# Editing a minibinder against a Listeriaceae LXG domain-containing protein

Target, possibly one domain of the protein: MTNAIKESAYAAKAVKTLTGEHQQKEIAIDNHITQALVSQQANGKRKVSKQVAKSYMDNYNNAEVSFRLLREFSGGLLPCILEKVDKHQMSLLHHFSREATEAVESVKQSLDTFASPTAKISTEQRQTVVNVMREMLDASAIINTTLAIMSEGYNIDLKSQVLEREKFWEKSGWI

Starting minibinder: LTIRPDPEKGIVYITTNSGKEYPSLIPFDEDLNSDEDFKKEVLEFGKERLSEKDYEELKRIVLS

Predicted structure:
């Protein structure tokens, strides 16, 4: 099997999610590709090109699909969707609350490090920065997972919410 | 039958003699794309979407 496993299975799982919600023939027509290609992508036998990935994200506006495709193209920089967590919305929100608290506490325990100029930290302080970044990554992963699950479960268009928040960020002077 | 590429969108428009237009999004692998890969993808799309008559014409154009 010379599929996407070498590079990442994220795109294959994104397409498999699509095939669970739409017929492969429908996906092929919507995106101007062959049904054979859709099947091969879902089974991990073909890569998802940037052009096809953009078409999938534009046509379906599915947050889980989009996060998985973006992680593929960032080379894994975007934190993953957490596969083995309890996906009930209350469980996700409790998990988020715990991770957010841990991230905040790690910052509070590290104020001396962050008060120092970035070029003047010790090796030990550098490890402190790494640990804070890791706590923030843990929170980020649960945030994205929760947003994807809530978007689908409540039928709330996540992209529309991002665009509305961008208006607020502009008004607040943050962007 | 005519073939009109749109490189900006990555789409090739195939228009049959009846005037029907078929947009084809070419699924290039950025690392391995070639003229042969392009021809293969266009023909596979055409085989799936076009009549037998129009597909044979597409083959003549693409493989010439």
């Amino acid at each position: 099997m010379t599929n996407a496993i070498k590079e990442s299975a994220y795109a294959a799982k994104a397409v498999k999610t699509l095939t669970g919600e739409h017929q492969q023939k429908e996906i092929a027509i919507d995106n101007h590709i062959t049904q054979a290609l859709v099947s091969q992508q879902a089974n991990g036998k073909r890569k998802v090109s940037k052009q096809v990935a953009k078409s999938y994200m534009d046509n379906y506006n599915n947050a889980e699909v989009s996060f998985r495709l973006l992680r593929e193209f960032s080379g894994g920089l975007l934190p993953c969707i957490l596969e083995k967590v309890d996906k009930h919305q209350m469980s996700l929100l409790h998990h988020f609350s715990r991770e957010a608290t841990e991230a905040v506490e790690s910052v509070k325990q590290s104020l001396d490090t962050f008060a120092s100029p970035t070029a003047k930290i010790s090796t030990e302080q550098r490890q402190t920065v790494v640990n804070v970044m890791r706590e923030m990554l843990d929170a980020s992963a649960i945030i994205n997972t929760t947003l994807a699950i809530m978007s689908e479960g409540y039928n709330i268009d996540l992209k529309s919410q991002v665009l509305e928040r961008e208006k607020f960020w502009e008004k607040s002077g943050w962007i | 039958l005519t073939i009109r590429p749109d490189p900006e969108k990555g789409i090739v428009y195939i228009t049959t003699n009846s005037g029907k237009e078929y947009p084809s999004l070419i699924p290039f692998d950025e690392d391995l794309n070639s003229d042969e890969d392009f021809k293969k993808e266009v023909l596979e799309f055409g085989k799936e979407r076009l009549s037998e008559k129009d597909y044979e014409e597409l083959k003549r154009i693409v493989l010439s």

The site centres on two target loop segments, His32 to Thr34 and Lys45 to Ser49, with their flanking helices. The first offers exposed backbone and a packing surface, while the second carries positively charged Arg46 and Lys47. The binder meets them with its third strand, a loop and its first helix.

All structures and changes in binding here are computed, not measured. Each design edits the reference, the best binder so far.

## Design 1: E30R + E44D + F45L

Binder Phe45 rests against target His32, Ile33 and Thr34. Binder Glu44 grazes Thr34, and Glu30 has no stable contact. Do these edits leave affinity intact?

Prediction: No, affinity drops sharply.

No reliable pose emerges. Leucine may cover less of the loop than phenylalanine, but the edits cannot be separated.

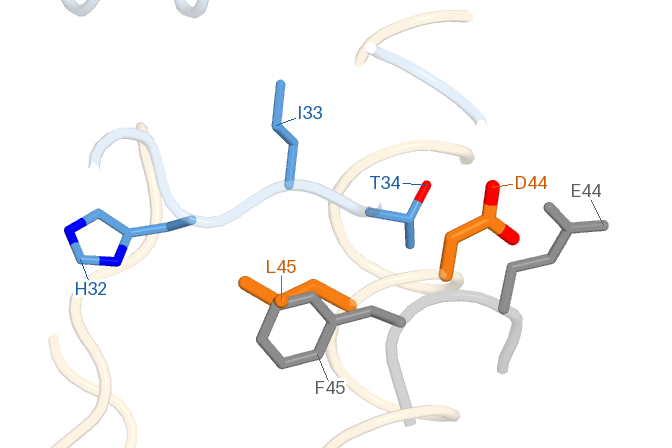
F45L and E44D beside target His32, Ile33 and Thr34, with old side chains gray, new ones orange and target residues blue. Here and below, any dashes link polar atoms that lie close in one sampled model; some don't hold up in repeat predictions, and the text doesn't count them.

## Design 2: P23H + E48W + R49M

Binder Pro23 touches target His32. The binder's helix hydrogen-bonds to target backbone, Glu48 at Gln35 and Arg49 at Ala28 and Ile33. Is this variant expected to keep, gain or lose binding?

Prediction: Likely to lose much of it.

Its placement is uncertain. Tryptophan and methionine probably cannot reproduce those hydrogen bonds.

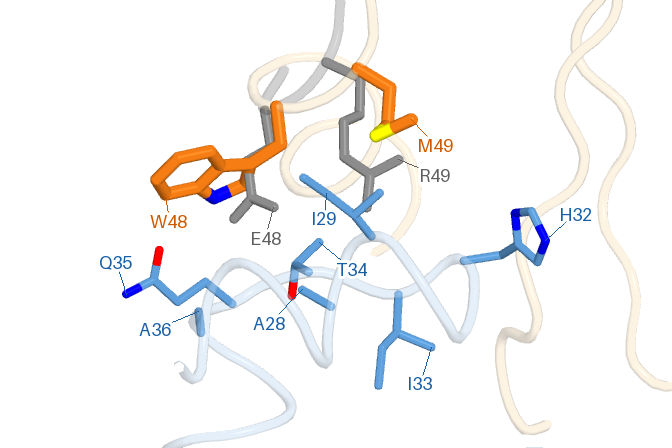
E48W and R49M near target Ala28, Ile33 and Gln35.

## Design 3: D31N + R49F

Binder Asp31 forms a salt bridge with target Lys47, while binder Arg49 bonds to target backbone and touches Ile29. Is binding preserved?

Prediction: No, it is greatly reduced.

The complex is poorly defined. Asparagine lacks the charge and phenylalanine the side-chain hydrogen-bond donors, and either loss could matter.

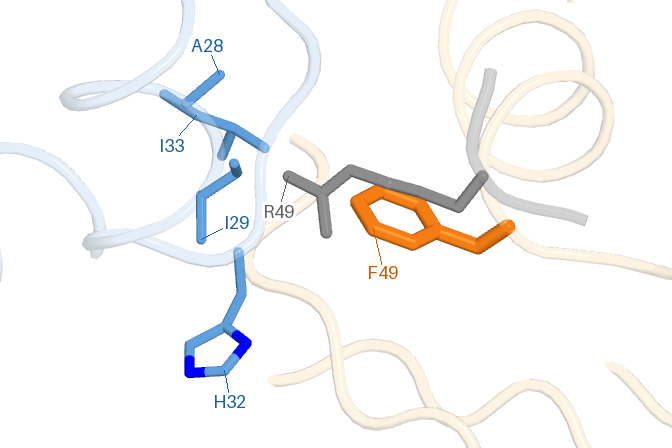
R49F beside target Ala28, Ile29, His32 and Ile33.

## Design 4: L25F + E41I + F45Y

Leu25, on the binder's third strand, pairs backbones with target His32 and nestles against Ile33, Gln51 and Val52. Binder Glu41 forms a salt bridge with target Arg46, and binder Phe45 covers the His32 loop. Does this variant bind less or more avidly than the reference?

Prediction: Far less avidly.

There is no dependable pose. Larger side chains may crowd the site, and isoleucine cannot keep the salt bridge.

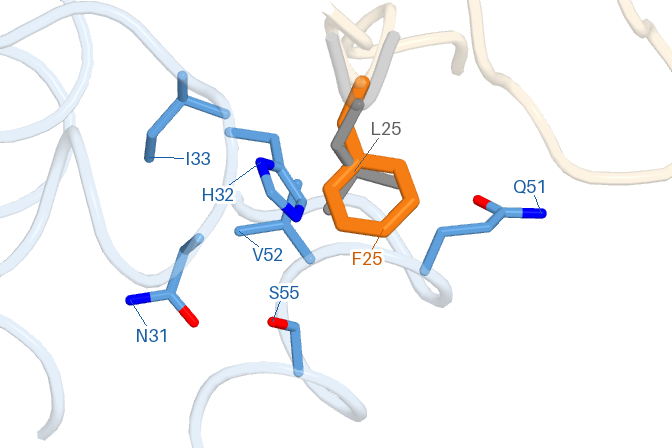
L25F among target His32, Ile33, Gln51 and Val52.

## Design 5: L25R + E41K

Binder Leu25 lies against target Ile33 and Val52, and binder Glu41 pairs with target Arg46. Would this variant bind any differently?

Prediction: Yes, much more weakly.

No clear binding mode appears. Plausibly, arginine suits the nonpolar patch poorly and lysine repels Arg46.

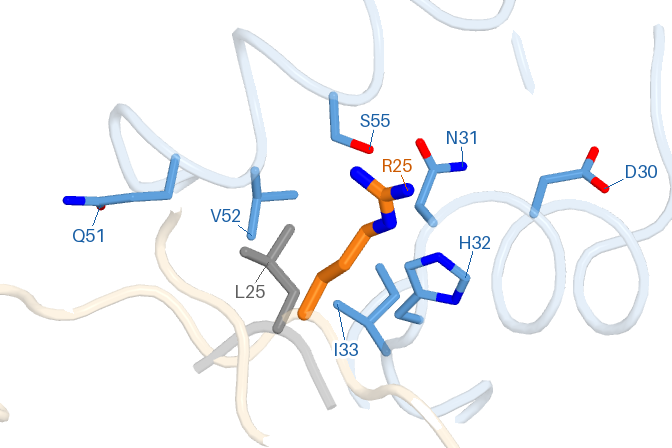
L25R overlaid on the reference pose, near target His32, Ile33 and Val52.

## Design 6: G10H + R49F

Gly10, on the binder's second strand, makes no lasting contact, whereas binder Arg49 bonds to target Ala28 and Ile33. For binding, is this an upgrade or a downgrade?

Prediction: A large downgrade.

The pose is unresolved. Suspicion falls on losing Arg49, as in designs 2 and 3.

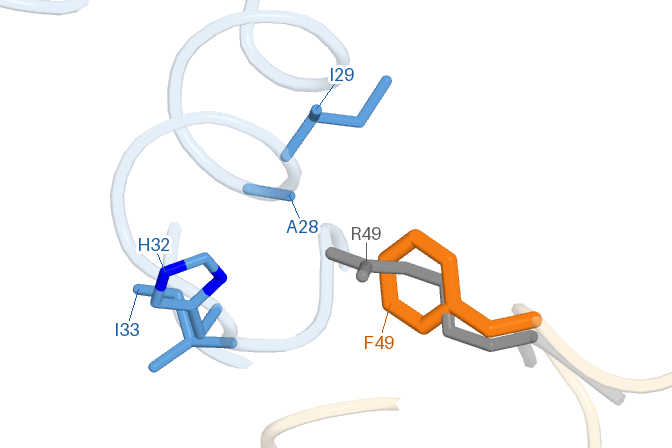
R49F near target Ala28, Ile29, His32 and Ile33.

## Design 7: G10H + S24F + P27Q

In the binder, Gly10 has no stable partner, strand residue Ser24 brushes target His32, and loop residue Pro27 touches target Leu37. Do these edits leave affinity intact?

Prediction: Affinity actually increases, and this design becomes the reference.

Gln27 lies against target Leu37, Val48 and Ser49, and hydrogen-bonds to Gln41, Ser49 and the backbone of Lys47 and Ser49. His10 meets target Gln51, Phe24 meets target Ile33, and binder Glu44 settles against target Thr34.

Binder Asp31 loses its salt bridge, and Phe45 leaves target His32 and Ile33. Glutamine's amide, both donor and acceptor, may more than compensate, though no edit is tested alone.

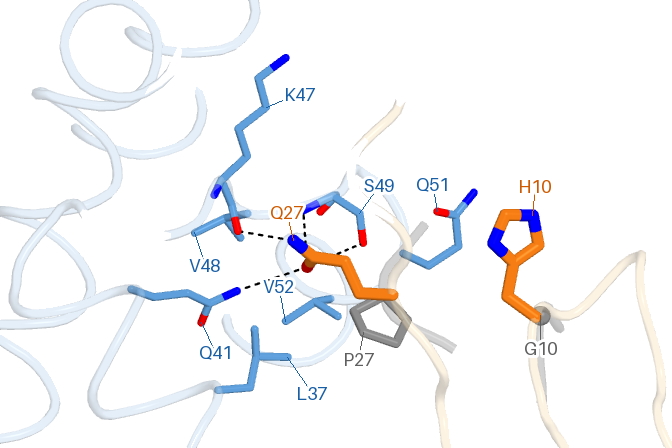
P27Q and G10H with target Leu37, Gln41, Lys47, Ser49 and Gln51.

## Design 8: L1M + D31N

Binder Leu1 has no stable contact, and Asp31 now only skims target Lys47. Should we expect binding to be kept, gained or lost?

Prediction: Likely kept, at about the same level.

Asn31 touches and hydrogen-bonds to target Arg46, while Met1 finds no partner. The charge at position 31 seems dispensable here. Neither edit is carried forward.

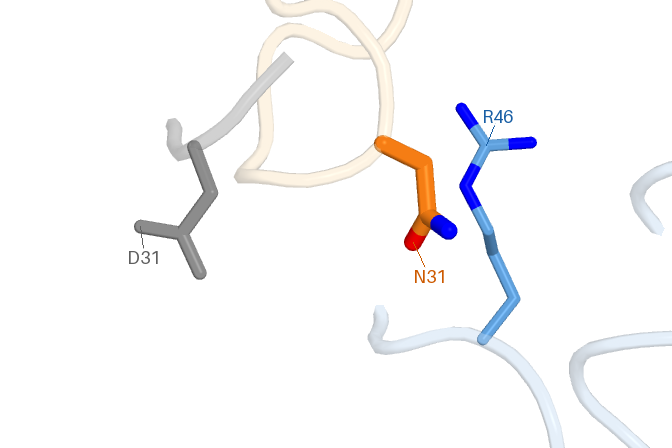
D31N beside target Arg46, with the old binder overlaid on the new pose.

## Design 9: P5F + D31N + R49F

Pro5, on the binder's first strand, has no regular partner. Binder Asp31 skims target Lys47, and binder Arg49 holds target backbone. Is binding preserved?

Prediction: No, it falls steeply.

No trustworthy pose results. Since design 8 tolerates D31N, the recurring R49F is the likeliest cause.

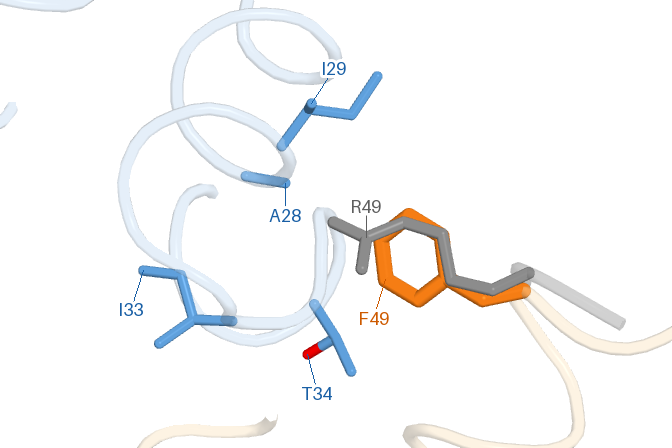
R49F with target Ala28, Ile29, Ile33 and Thr34.

## Design 10: H10M + R49I

Binder His10 touches target Gln51, and binder Arg49 bonds to target Ala28 and Ile33. Does this variant bind less or more avidly?

Prediction: Much less avidly.

Met10 still touches Gln51, but Ile49 only grazes target Ile29. Binder Glu48 also loses a bond it makes to target Ala36 in the reference. The missing bonds to backbone probably outweigh new contacts from binder Phe24 to target Thr34 and binder Asp31 to target Arg46.

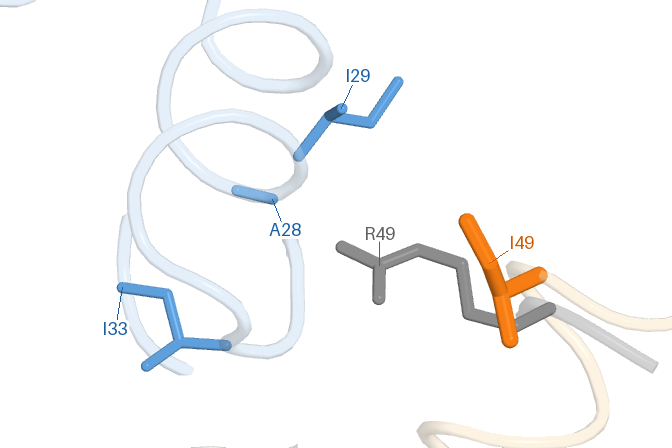
R49I beside target Ala28, Ile29 and Ile33.

## Design 11: F24E + E48D

Binder Phe24 rests on target Ile33, and binder Glu48 bonds to the backbone of target Gln35 and Ala36. Would binding differ from the reference?

Prediction: Yes, it is far weaker.

The placement is unreliable. Aspartate may be too short to reach the backbone, while Glu24 would put charge beside a hydrophobic residue.

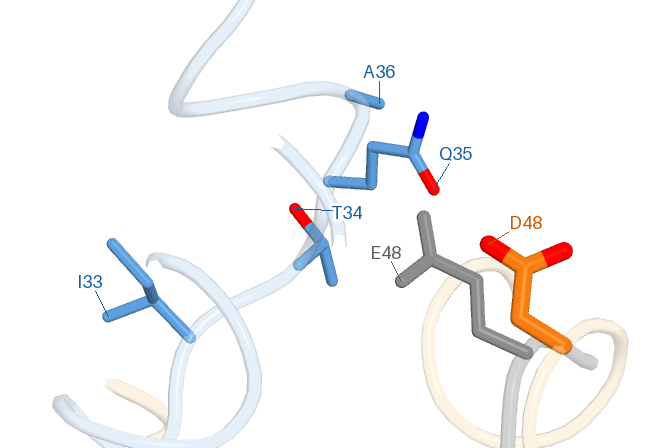
E48D overlaid on the reference pose, beside target Ile33 to Ala36.

## Design 12: Q27N + D29Y

In the binder's loop, Gln27 bonds to target Gln41, Lys47 and Ser49, and Asp29 forms a salt bridge with target Arg46. Is this a binding upgrade or downgrade?

Prediction: A downgrade.

Asn27 touches Ser49 and bonds to target Gln51 instead, and Tyr29 has no stable contact. Binder Glu30 gains a backbone hydrogen bond to Lys47, but binder Leu25 leaves target Ile33. Shorter reach and lost charge probably both contribute.

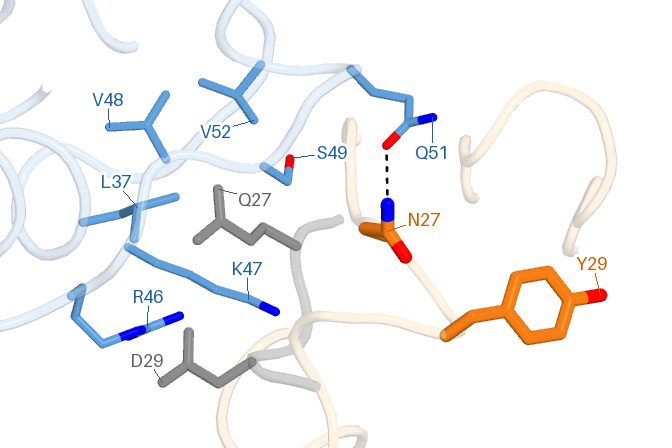
Q27N and D29Y near target Arg46, Lys47, Ser49 and Gln51.

## Design 13: Q27L + E48F

Binder Gln27 and Glu48 both hydrogen-bond to target backbone, around Ser49 and Gln35 respectively. Does affinity survive these edits intact?

Prediction: No, it drops substantially.

Leu27 makes only glancing contacts. Phe48 spreads over target Lys25, Ala28, Ile29, Thr34 and Gln35, but binder Arg49 loses its bonds to backbone. Added packing appears a poor substitute for these polar contacts.

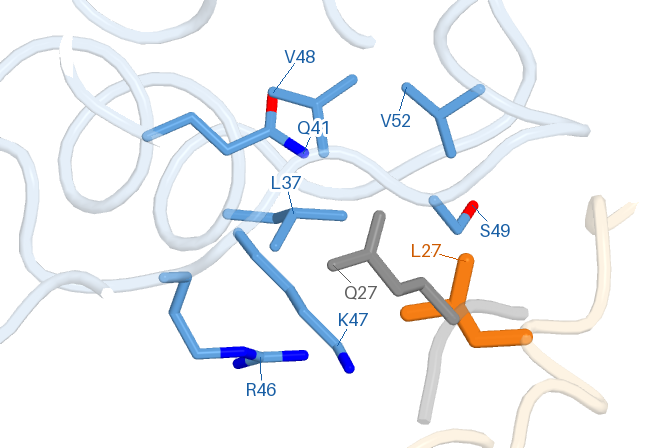
Q27L among target Leu37, Gln41, Arg46, Ser49 and Val52.

## Design 14: E48K + R49Q

Binder Glu48 and Arg49 grip target backbone on either side of Thr34. Is this variant expected to keep, gain or lose binding?

Prediction: Likely to lose a great deal.

No convincing pose is found. Lysine cannot accept hydrogen bonds as glutamate does, and glutamine may lack arginine's reach.

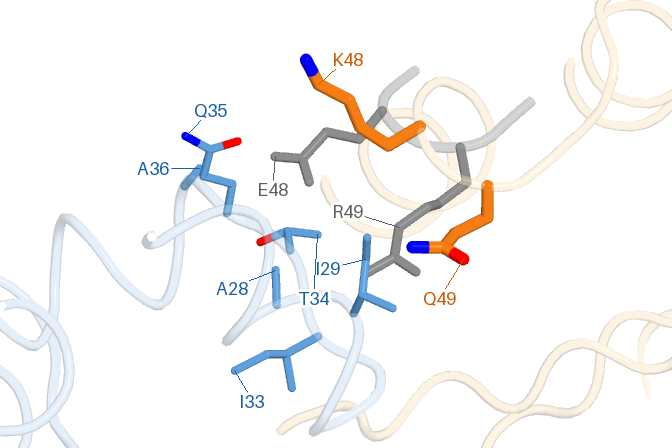
E48K and R49Q near target Ala28, Ile33, Gln35 and Ala36.

## Design 15: F24Y + E41K + F45W

Binder Phe24 and Phe45 touch target Ile33 and Thr34 respectively, and binder Glu41 pairs with target Arg46. Is binding preserved?

Prediction: No, it is severely reduced.

The arrangement is uncertain. Charge reversal beside Arg46 may hurt, as suspected in design 5, though the larger rings could also clash.

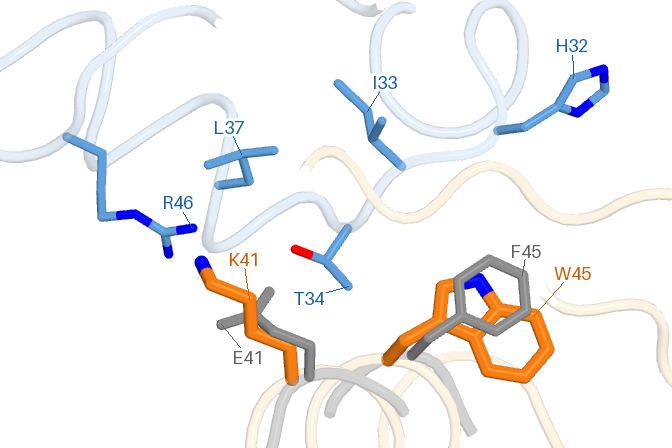
F45W and E41K overlaid on the reference pose, near target Thr34, Leu37 and Arg46.

## Design 16: D29E + R49L

Binder Asp29 pairs with target Arg46, and binder Arg49 bonds to target Ala28 and Ile33. Is binding less or more avid after these edits?

Prediction: Far less avid.

The binder cannot be placed reliably. Leucine's side chain offers no hydrogen bonds, a likely liability, though the longer acid may contribute.

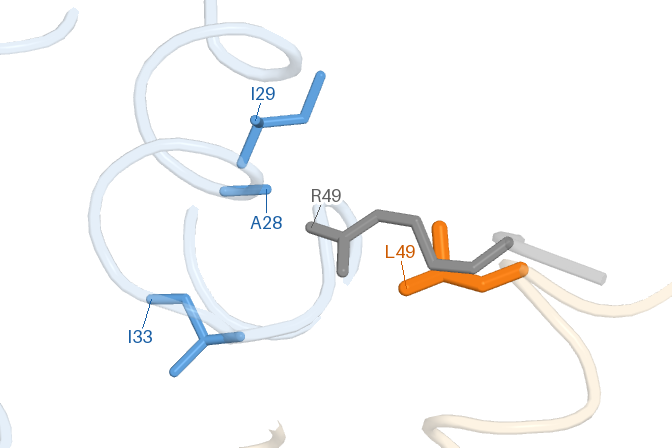
R49L beside target Ala28, Ile29 and Ile33.

## Design 17: P23R + D29E

Binder Pro23 leans on target His32, and binder Asp29 pairs with target Arg46. Would this variant bind any differently?

Prediction: Yes, far more weakly.

Arg23 keeps the His32 contact and adds a hydrogen bond, but Glu29 leaves Arg46 and merely brushes target Ser49 and Lys50. Binder Leu25 and Glu44 lose their packing against target Ile33 and Thr34. The salt bridge may depend on length as well as charge.

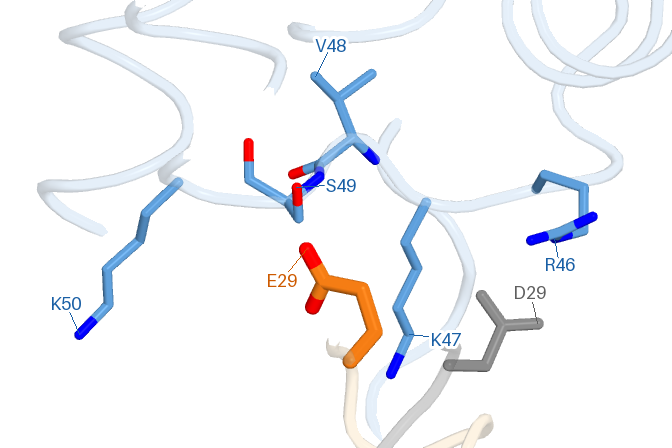
D29E beside target Arg46 to Lys50.

## Design 18: P5F + E44Q

Binder Pro5 has no stable contact, while Glu44, on the binder's helix, rests against target Thr34. For binding, is this an upgrade or a downgrade?

Prediction: An upgrade, and the new reference.

Gln44 touches target Ala36 as well as Thr34, and binder Phe24 also reaches Thr34. A neutral amide may sit more comfortably there. Phe5 makes no lasting contact, so any contribution from it is presumably indirect.

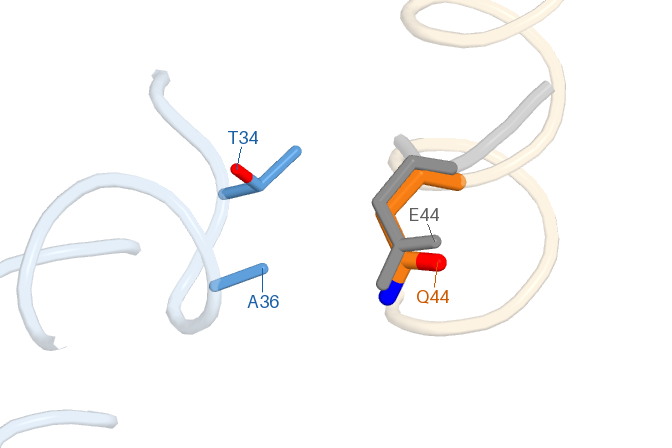
E44Q beside target Thr34 and Ala36.

## What this target wants from a binder

Design 18 is the best overall. It carries P5F + G10H + S24F + P27Q + E44Q, has a confidently modelled interface and is predicted to bind far better than the start.

Final sequence: LTIRFDPEKHIVYITTNSGKEYPFLIQFDEDLNSDEDFKKEVLQFGKERLSEKDYEELKRIVLS

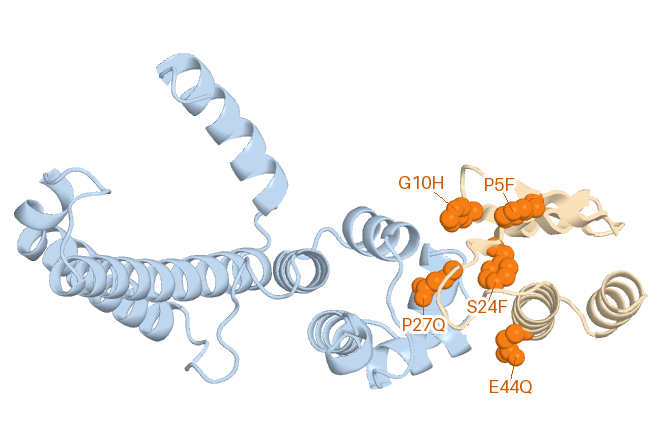
The final complex, with the target pale blue, the binder pale orange and side chains that differ from the start as orange spheres.

The predictions favor polar side chains that reach the target's backbone: glutamine at binder position 27, glutamate at 48 and arginine at 49. Every design replacing one of these fares worse, although always alongside other edits.

Around target His32 to Ala36, they favor packing from binder Pro23, Phe24, Leu25, Gln44 and Phe45, with Leu25 also pairing backbones and His10 resting on target Gln51. Acidic residues suit the basic loop: in the final model, binder Asp29, Asp31 and Glu41 pair with target Arg46, and binder Glu30 with target Lys47. Asparagine appears tolerable at 31.

The predictions argue against shorter or nonpolar replacements at binder positions 27, 48 and 49, extra bulk or charge at 25, a longer side chain at 29, positive charge at 41 and resizing Phe45. Because the edits come in groups, each of these preferences remains an inference.